Researcher: A lone tryptophan marks the binding site on this target, an RCK N-terminal domain-containing protein from Endomicrobiia.

The target sequence, possibly one domain of the protein, is: MKKKQFAIIGLGTFGYNVAVELVKKDIQVLAIDNDSEAVNRISRFVTQALVADATDEKVMEDAGVAYCDSVVISIGGNIETSILSTLIVKELGVKNVIVKSSSRWHSKVVAKLGVDTVVYPEFEMAKNL

The starting minibinder is: SREEEYRATVREVEETIRPYYSLQRKLAERIKEAEEAGDEKRKKRLERLAVKSEEAYEEFLPEAEEALAKFYQ

Co-folded model of the target and the binder:
């Protein structure tokens, strides 16, 4: 059987932890962040780690994001970057796109872009109390 | 408090609407660069992204404007 491959874009706390858990499940992980220290921190744990601008559609295509079974977009603190990266990943034809949201409006916008899953962890925790 | 609710509403709208305008500006700049380079495939791809972004936000702009209007009265 072909192993699943995920790309994780954004290596803050959420993205980093998702990447590590996926590796534990023997899933191939392509980790992407524009911060070289974040990439360096995770590079020994994942299949491949890349310092790149996730809003550069040519770089994302060259990195092989289109061949991943799933892409997780977990870019904190910059909603523009999250939305543009989402647009690019969807345009590249990725079938399963998961976006970590930072607000109600962010969730609504990315849902209209056709993402498959929107995760708003702070809201989900409060809802389940 | 009403002031806290107002500040939270404005912050949420600005975190959504402001990124939209910034994104449209960035895409317009890249579309111009692709046009000047004669890269028609890249230009058309970027134009599709700009349209998709506009469509996603357009359904929420009236809701956001209504929310803000309640605080300007």
């Amino acid at each position: 059987m072909k192993k699943k491959q995920f790309a994780i874009i954004g290596l803050g706390t959420f993205g980093y932890n998702v990447a590590v858990e996926l590796v534990k499940k023997d899933i191939q992980v392509l980790a992407i962040d524009n911060d070289s220290e974040a990439v360096n921190r995770i590079s020994r744990f994942v299949t491949q780690a890349l310092v790149a601008d996730a809003t550069d559609e040519k770089v994302m295509e060259d990195a092989g994001v289109a061949y991943c079974d799933s892409v997780v977009i977990s870019i904190g603190g910059n909603i523009e970057t999250s939305i543009l990266s989402t647009l690019i990943v969807k345009e590249l034809g990725v079938k399963n796109v998961i976006v970590k949201s930072s607000s109600r409006w962010h969730s609504k916008v990315v849902a209209k872009l056709g993402v498959d899953t929107v995760v708003y962890p702070e809201f989900e925790m409060a809802k389940n109390l | 408090s009403r002031e806290e609710e107002y500040r939270a509403t404005v912050r949420e709208v600005e975190e959504t609407i402001r990124p939209y305008y910034s994104l449209q500006r960035k895409l317009a700049e890249r579309i111009k660069e692709a046009e000047e380079a004669g890269d028609e495939k890249r230009k058309k791809r970027l134009e599709r992204l700009a349209v998709k972004s506009e469509e996603a936000y357009e359904e929420f702009l009236p809701e956001a404007e209504e929310a803000l209007a309640k605080f300007y009265q």

How do they meet?

Modeller: Two binder helices lie across target Trp105, a hydrophobic patch around Leu87, and several glutamates. All structures and binding outcomes here come from computation, not measurement.

Researcher: Does the binder mutation p.Leu49Met send binding up, down, or leave it flat?

Modeller: Up, in the prediction. On helix 2, methionine keeps leucine's contacts with target Leu87 and Glu91 and adds Ile88. Its longer, flexible chain probably fits this patch better. Met49 joins the parent sequence, the best design so far, against which each step is judged.

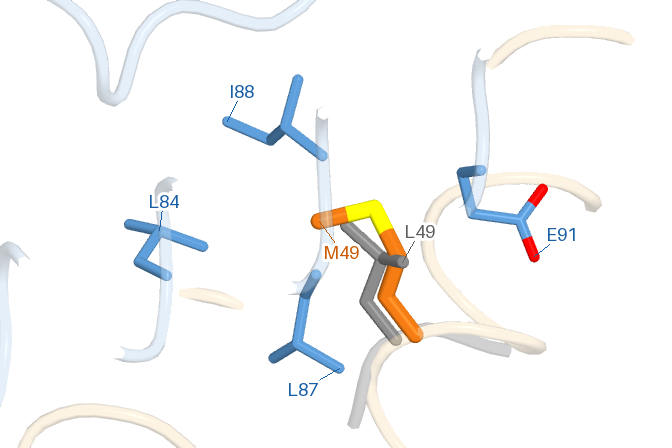
p.Leu49Met, with the old side chain gray, the new one orange, and target Leu84, Leu87, Ile88 and Glu91 blue. These views use one predicted model apiece and draw its polar contacts as dashes; some don't hold up in repeat predictions, and the text doesn't count them.

Researcher: True or false: p.Thr16Val with p.Leu46Val weakens binding.

Modeller: False; predicted binding barely shifts. On helix 1, Val16 stays against target Trp105 but loses Val109. On helix 2, position 46 only grazes target Glu57 either way. Neither mutation is kept.

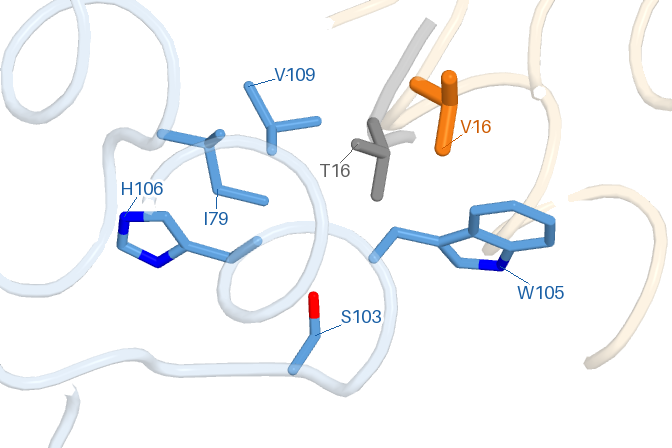
p.Thr16Val near target Trp105, His106 and Val109.

Researcher: What is the expected outcome of p.Arg30Asn, p.Glu59Gln and p.Phe60Tyr?

Modeller: Probably greatly diminished binding. On helix 1, Asn30 loses arginine's salt bridge to target Glu57 and hydrogen bond to the Thr55 backbone. On helix 2, Gln59 adds a hydrogen bond to target Lys112, while Tyr60 loses target Lys108. Losing arginine's charge and reach is a plausible cause, though it is not isolated.

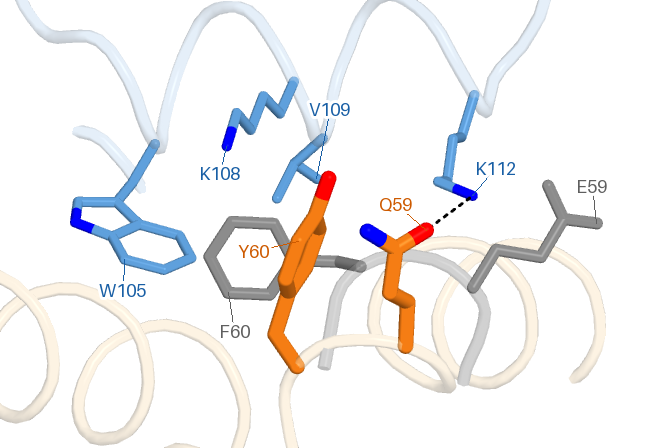
p.Phe60Tyr and p.Glu59Gln with target Trp105, Lys108, Val109 and Lys112.

Researcher: Is p.Glu63Ala with p.Ala64Ser a help, a hindrance, or neither?

Modeller: A predicted hindrance. Alanine cannot make Glu63's salt bridges from helix 2 to target Lys108 and Lys112, and Ser64 gives up a faint contact with target Trp105. The missing charge may matter most.

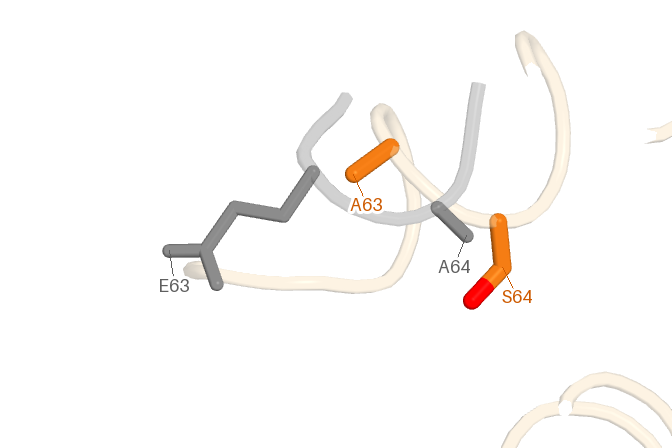
p.Glu63Ala and p.Ala64Ser, with the old binder overlaid on the new pose.

Researcher: Up, down, or flat for p.Glu15Thr?

Modeller: Down, as modelled. Either side chain on helix 1 merely brushes target Ile79, so local contacts do not explain it. Elsewhere, binder Thr16 and Phe60 lose target Val109, and binder Glu63 loses its bridge to target Lys112.

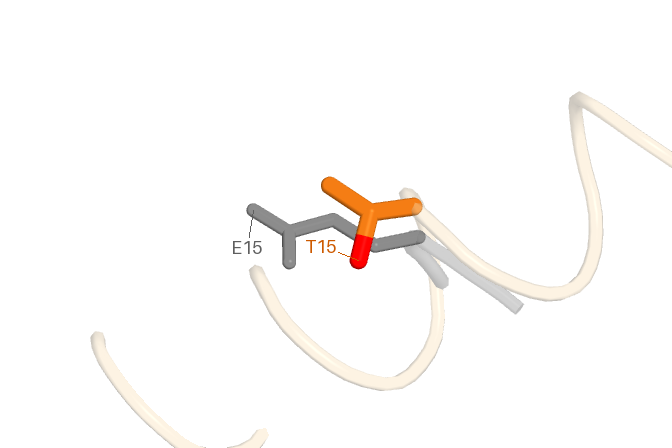
p.Glu15Thr, with no target residue near enough to draw.

Researcher: True or false: p.Thr16Val, p.Lys26Arg and p.Lys52Arg make a weaker binder.

Modeller: False, it is predicted to become stronger. Val16 adds target His106 to Trp105 and Val109. On helix 1, Arg26 keeps the bridge to target Glu80 and gains a hydrogen bond to Thr55. On helix 2, Arg52 trades a bridge to target Glu91 for contact with Leu87, Lys90 and Leu113, including a hydrogen bond to the Leu113 backbone. Arginine's reach and extra donors may help, but the credit belongs to the trio. All three enter the parent sequence.

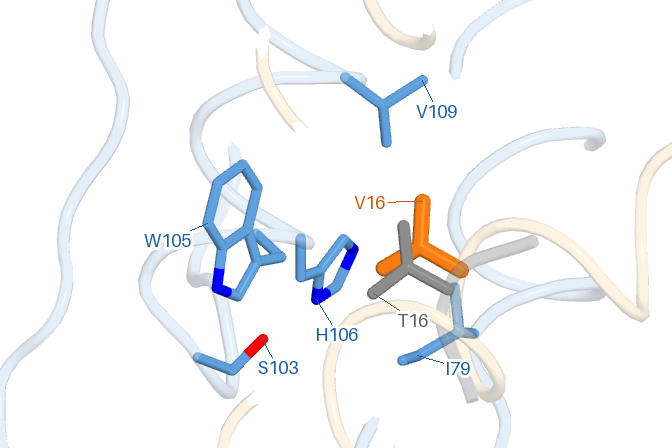
p.Thr16Val beside target Trp105, His106 and Val109.

Researcher: What should I expect from p.Arg26Ile with p.Ala56Asp?

Modeller: Probably much weaker binding, by the prediction. Ile26 loses the polar links to target Thr55 and Glu80. On helix 2, Asp56 loses target Lys112 and sets a charge against hydrophobic Leu113. Either could be costly.

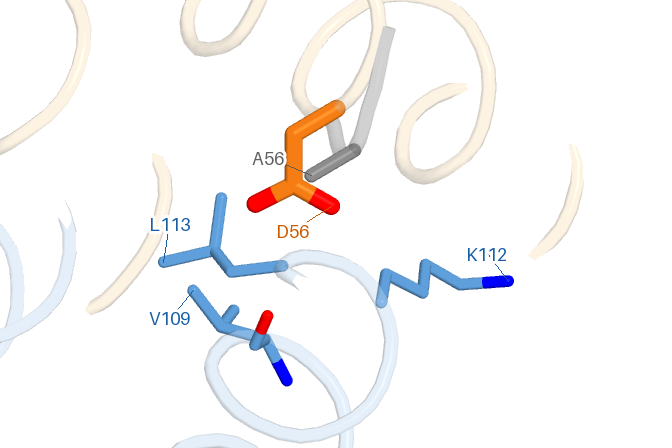
p.Ala56Asp with target Val109, Lys112 and Leu113.

Researcher: Your verdict on p.Leu23Ala: help, hindrance, or neither?

Modeller: Neither, really, in the model. This helix 1 position keeps target Leu84 and loses Leu87, while binder Pro19 and Ser22 gain contact with target Ile79 and Glu80, respectively, perhaps compensating. The parent sequence stays.

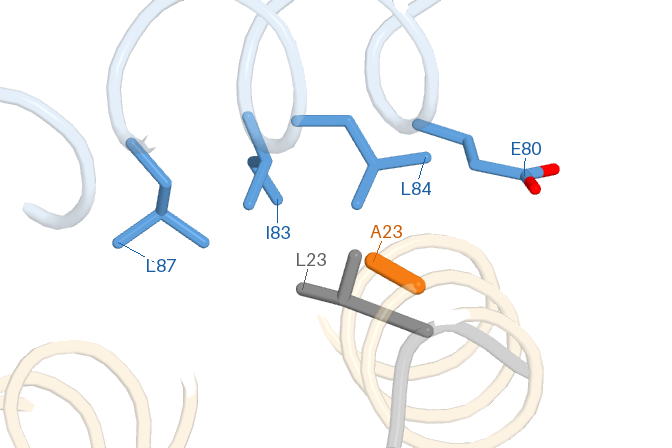
p.Leu23Ala among target Glu80, Ile83, Leu84 and Leu87.

Researcher: Up, down, or flat with p.Leu46Phe, p.Arg48Pro and p.Arg52Ala?

Modeller: Sharply down, as computed. The pose shifts. Phe46 now meets target Glu57 and Leu87, but Pro48 loses the bridge to target Glu91, and Ala52 exchanges arginine's contacts for target Lys112. Proline may also distort helix 2.

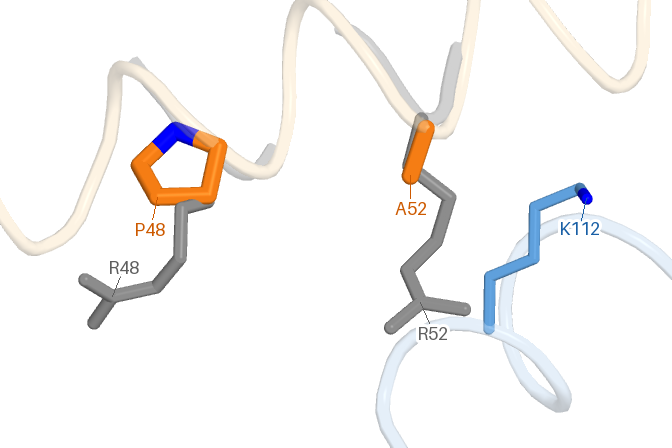
p.Arg52Ala and p.Arg48Pro with target Lys112, the old binder overlaid on the new pose.

Researcher: True or false: p.Ser22Arg, p.Arg48Lys and p.Glu63Tyr weaken binding.

Modeller: True, predicted binding weakens. On helix 1, Arg22 touches target Glu80 without serine's hydrogen bond. Lys48 preserves the bridge to target Glu91. Tyr63 rests against target Trp105 but forfeits the bridges to Lys108 and Lys112, again suggesting that an acid suits this position.

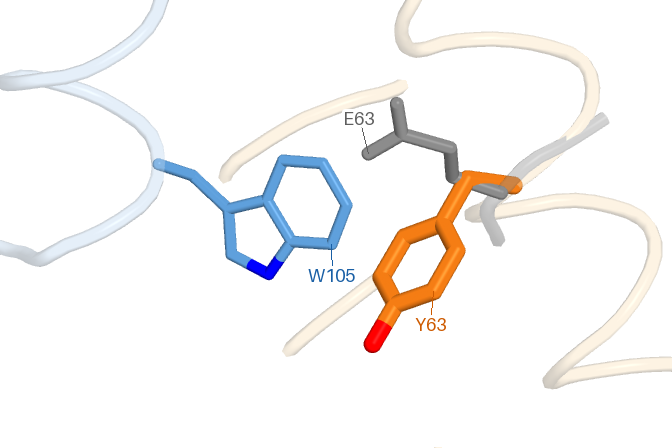
p.Glu63Tyr with target Trp105, the old binder overlaid on the new pose.

Researcher: What is expected of p.Glu12Asn with p.Arg26Leu?

Modeller: Probably diminished binding. On helix 1, the shorter Asn12 loses target Trp105. Leu26 only skims target Leu84 and, like isoleucine, cannot supply arginine's polar bonds to target Thr55 and Glu80.

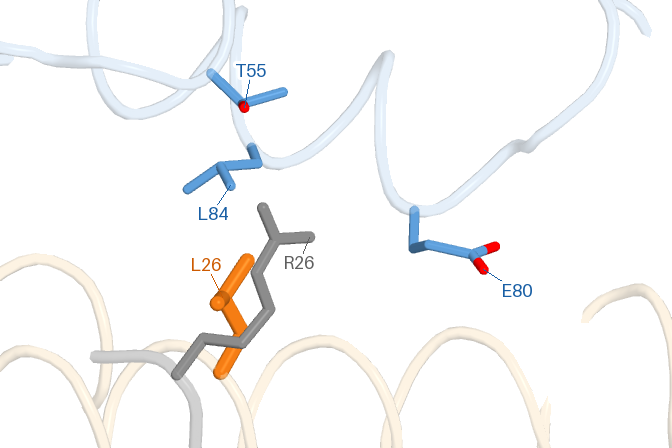
p.Arg26Leu with target Thr55, Glu80 and Leu84.

Researcher: Are p.Leu27Asn, p.Met49Trp and p.Arg52Lys a help, a hindrance, or neither?

Modeller: A large predicted hindrance. Asn27 on helix 1 stays at the fringe of target Leu84. Trp49 meets the same target residues as methionine, though its bulk may fit poorly. Lys52 retains target Leu87 but loses Lys90 and Leu113, backbone hydrogen bond included.

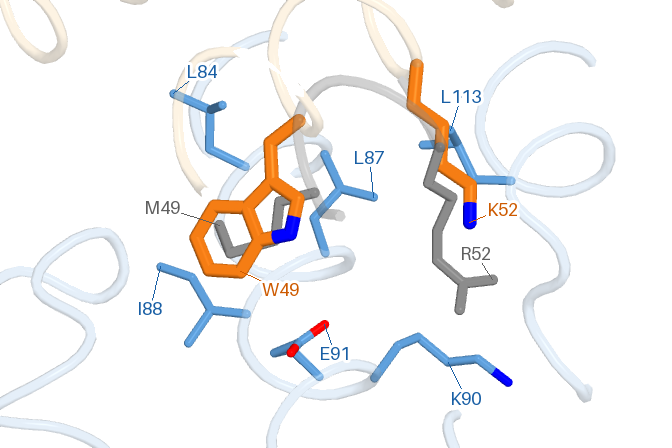
p.Met49Trp and p.Arg52Lys with target Leu87, Ile88, Lys90, Glu91 and Leu113.

Researcher: Does p.Ser53Ala move binding up, down, or neither?

Modeller: The prediction is flat. Both side chains sit against target Leu87 from helix 2, so the hydroxyl seems dispensable. The parent sequence keeps serine.

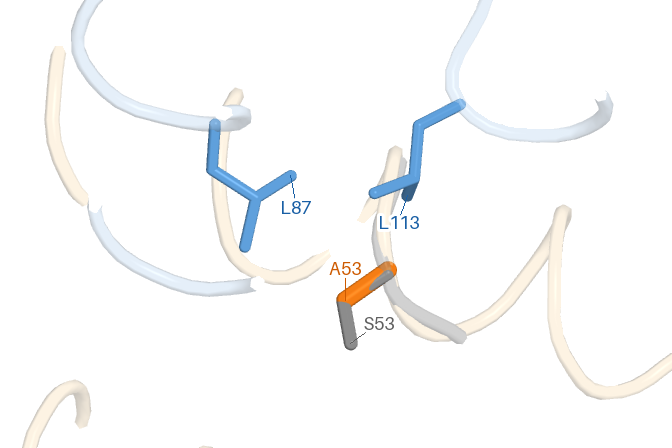
p.Ser53Ala with target Leu87 and Leu113.

Researcher: True or false: p.Pro19Gly with p.Leu23Ala gives a weaker binder.

Modeller: False, modelled binding strengthens. Gly19 has only a glancing contact with target Glu80, where proline rests, and Ala23 exchanges target Leu87 for Ile83. Binder Arg26 and Leu27 both gain target Leu84. Since p.Leu23Ala alone is neutral, glycine appears to make the difference, alone or with alanine, perhaps by letting helix 1 settle against the target. Both enter the parent sequence.

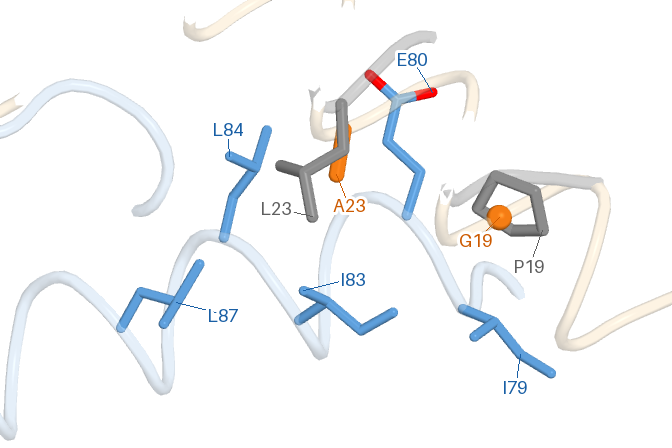
p.Leu23Ala and p.Pro19Gly with target Ile79, Glu80, Ile83, Leu84 and Leu87.

Researcher: What is the expected result of p.Arg45Trp, p.Glu59Trp and p.Ala67Met?

Modeller: Probably severely diminished binding. All lie on helix 2. Trp45 spreads over target Glu57, Glu61, Glu91 and Leu92 but loses arginine's bridge to Glu61. Trp59 adds target Lys108, and Met67 keeps target Trp105. An uncharged ring among acids may be a poor trade, though no mutation is isolated.

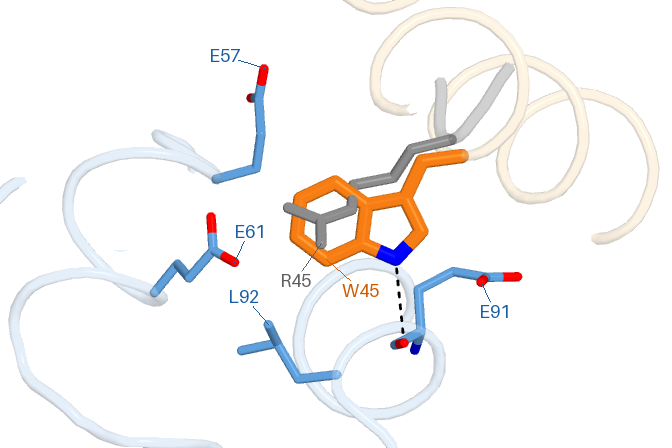
p.Arg45Trp with target Glu57, Glu61, Glu91 and Leu92.

Researcher: And p.Ala64Ser alone: help, hindrance, or neither?

Modeller: Neither, by the prediction, so it is not kept. Both small residues touch target Trp105. This points to p.Glu63Ala as the trouble in the earlier paired step, although the parent sequence differs.

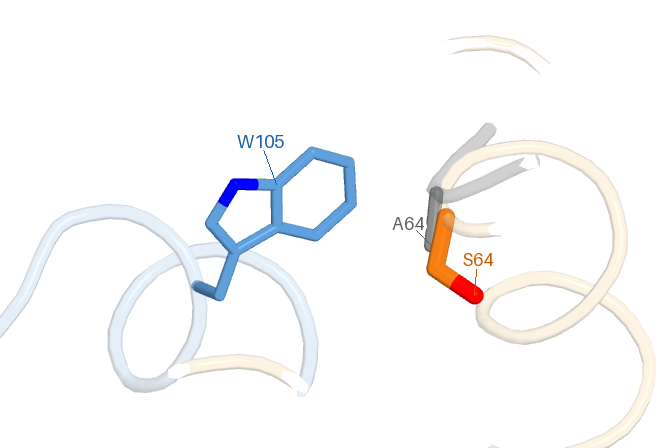
p.Ala64Ser beside target Trp105.

Researcher: Up, down, or flat for p.Glu12Leu with p.Gly19Met?

Modeller: Down, in the model. Leu12 still touches target Ser103 and Trp105 but loses the hydrogen bond to the Trp105 backbone. Met19 leans on target Ile79 and Glu80, while binder Ala23 loses target Ile83. The lost bond or the added bulk could be responsible.

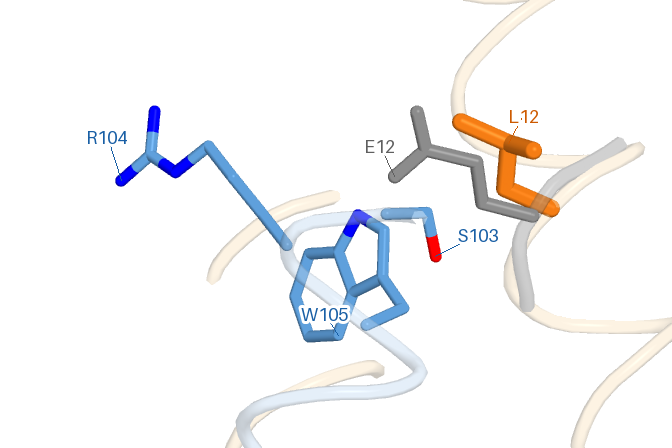
p.Glu12Leu with target Ser103, Arg104 and Trp105.

Researcher: Which design comes out best overall?

Modeller: The one carrying p.Thr16Val, p.Pro19Gly, p.Leu23Ala, p.Lys26Arg, p.Leu49Met and p.Lys52Arg. It is predicted to bind far better than the start, with a confidently modelled interface.

Its sequence is: SREEEYRATVREVEEVIRGYYSAQRRLAERIKEAEEAGDEKRKKRLERMAVRSEEAYEEFLPEAEEALAKFYQ

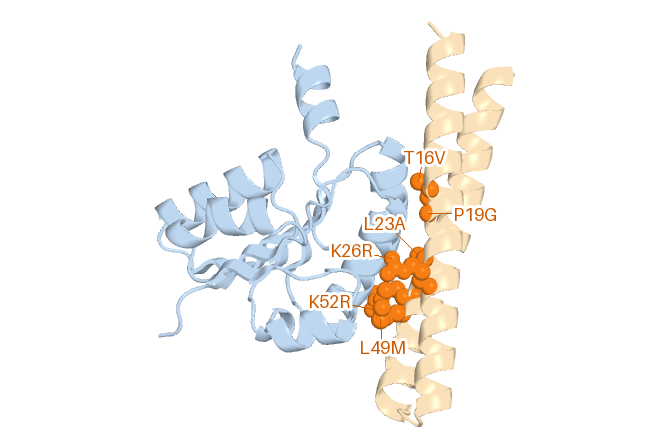
The final complex, with the target pale blue, the binder pale orange and side chains that differ from the start as orange spheres.

Researcher: What does this target want from a binder?

Modeller: The predictions favor surrounding target Trp105 with nonpolar side chains, including binder Val13, Val16 and Phe60, while binder Glu12 hydrogen-bonds to its backbone. They favor flexible Met49 against target Leu87 and Ile88, and small residues at binder positions 19 and 23 together.

Around that core, they favor arginines at binder positions 26, 30, 42, 45 and 48 facing the target's glutamates, Arg52 reaching the backbone of target Leu113, and an acid at binder position 63 for target Lys108 and Lys112.

They disfavor trading those polar links for hydrophobic contact, and possibly an acid at binder position 56, proline at 48 or tryptophan at 49. These cautions come from combined mutations, so each remains an inference.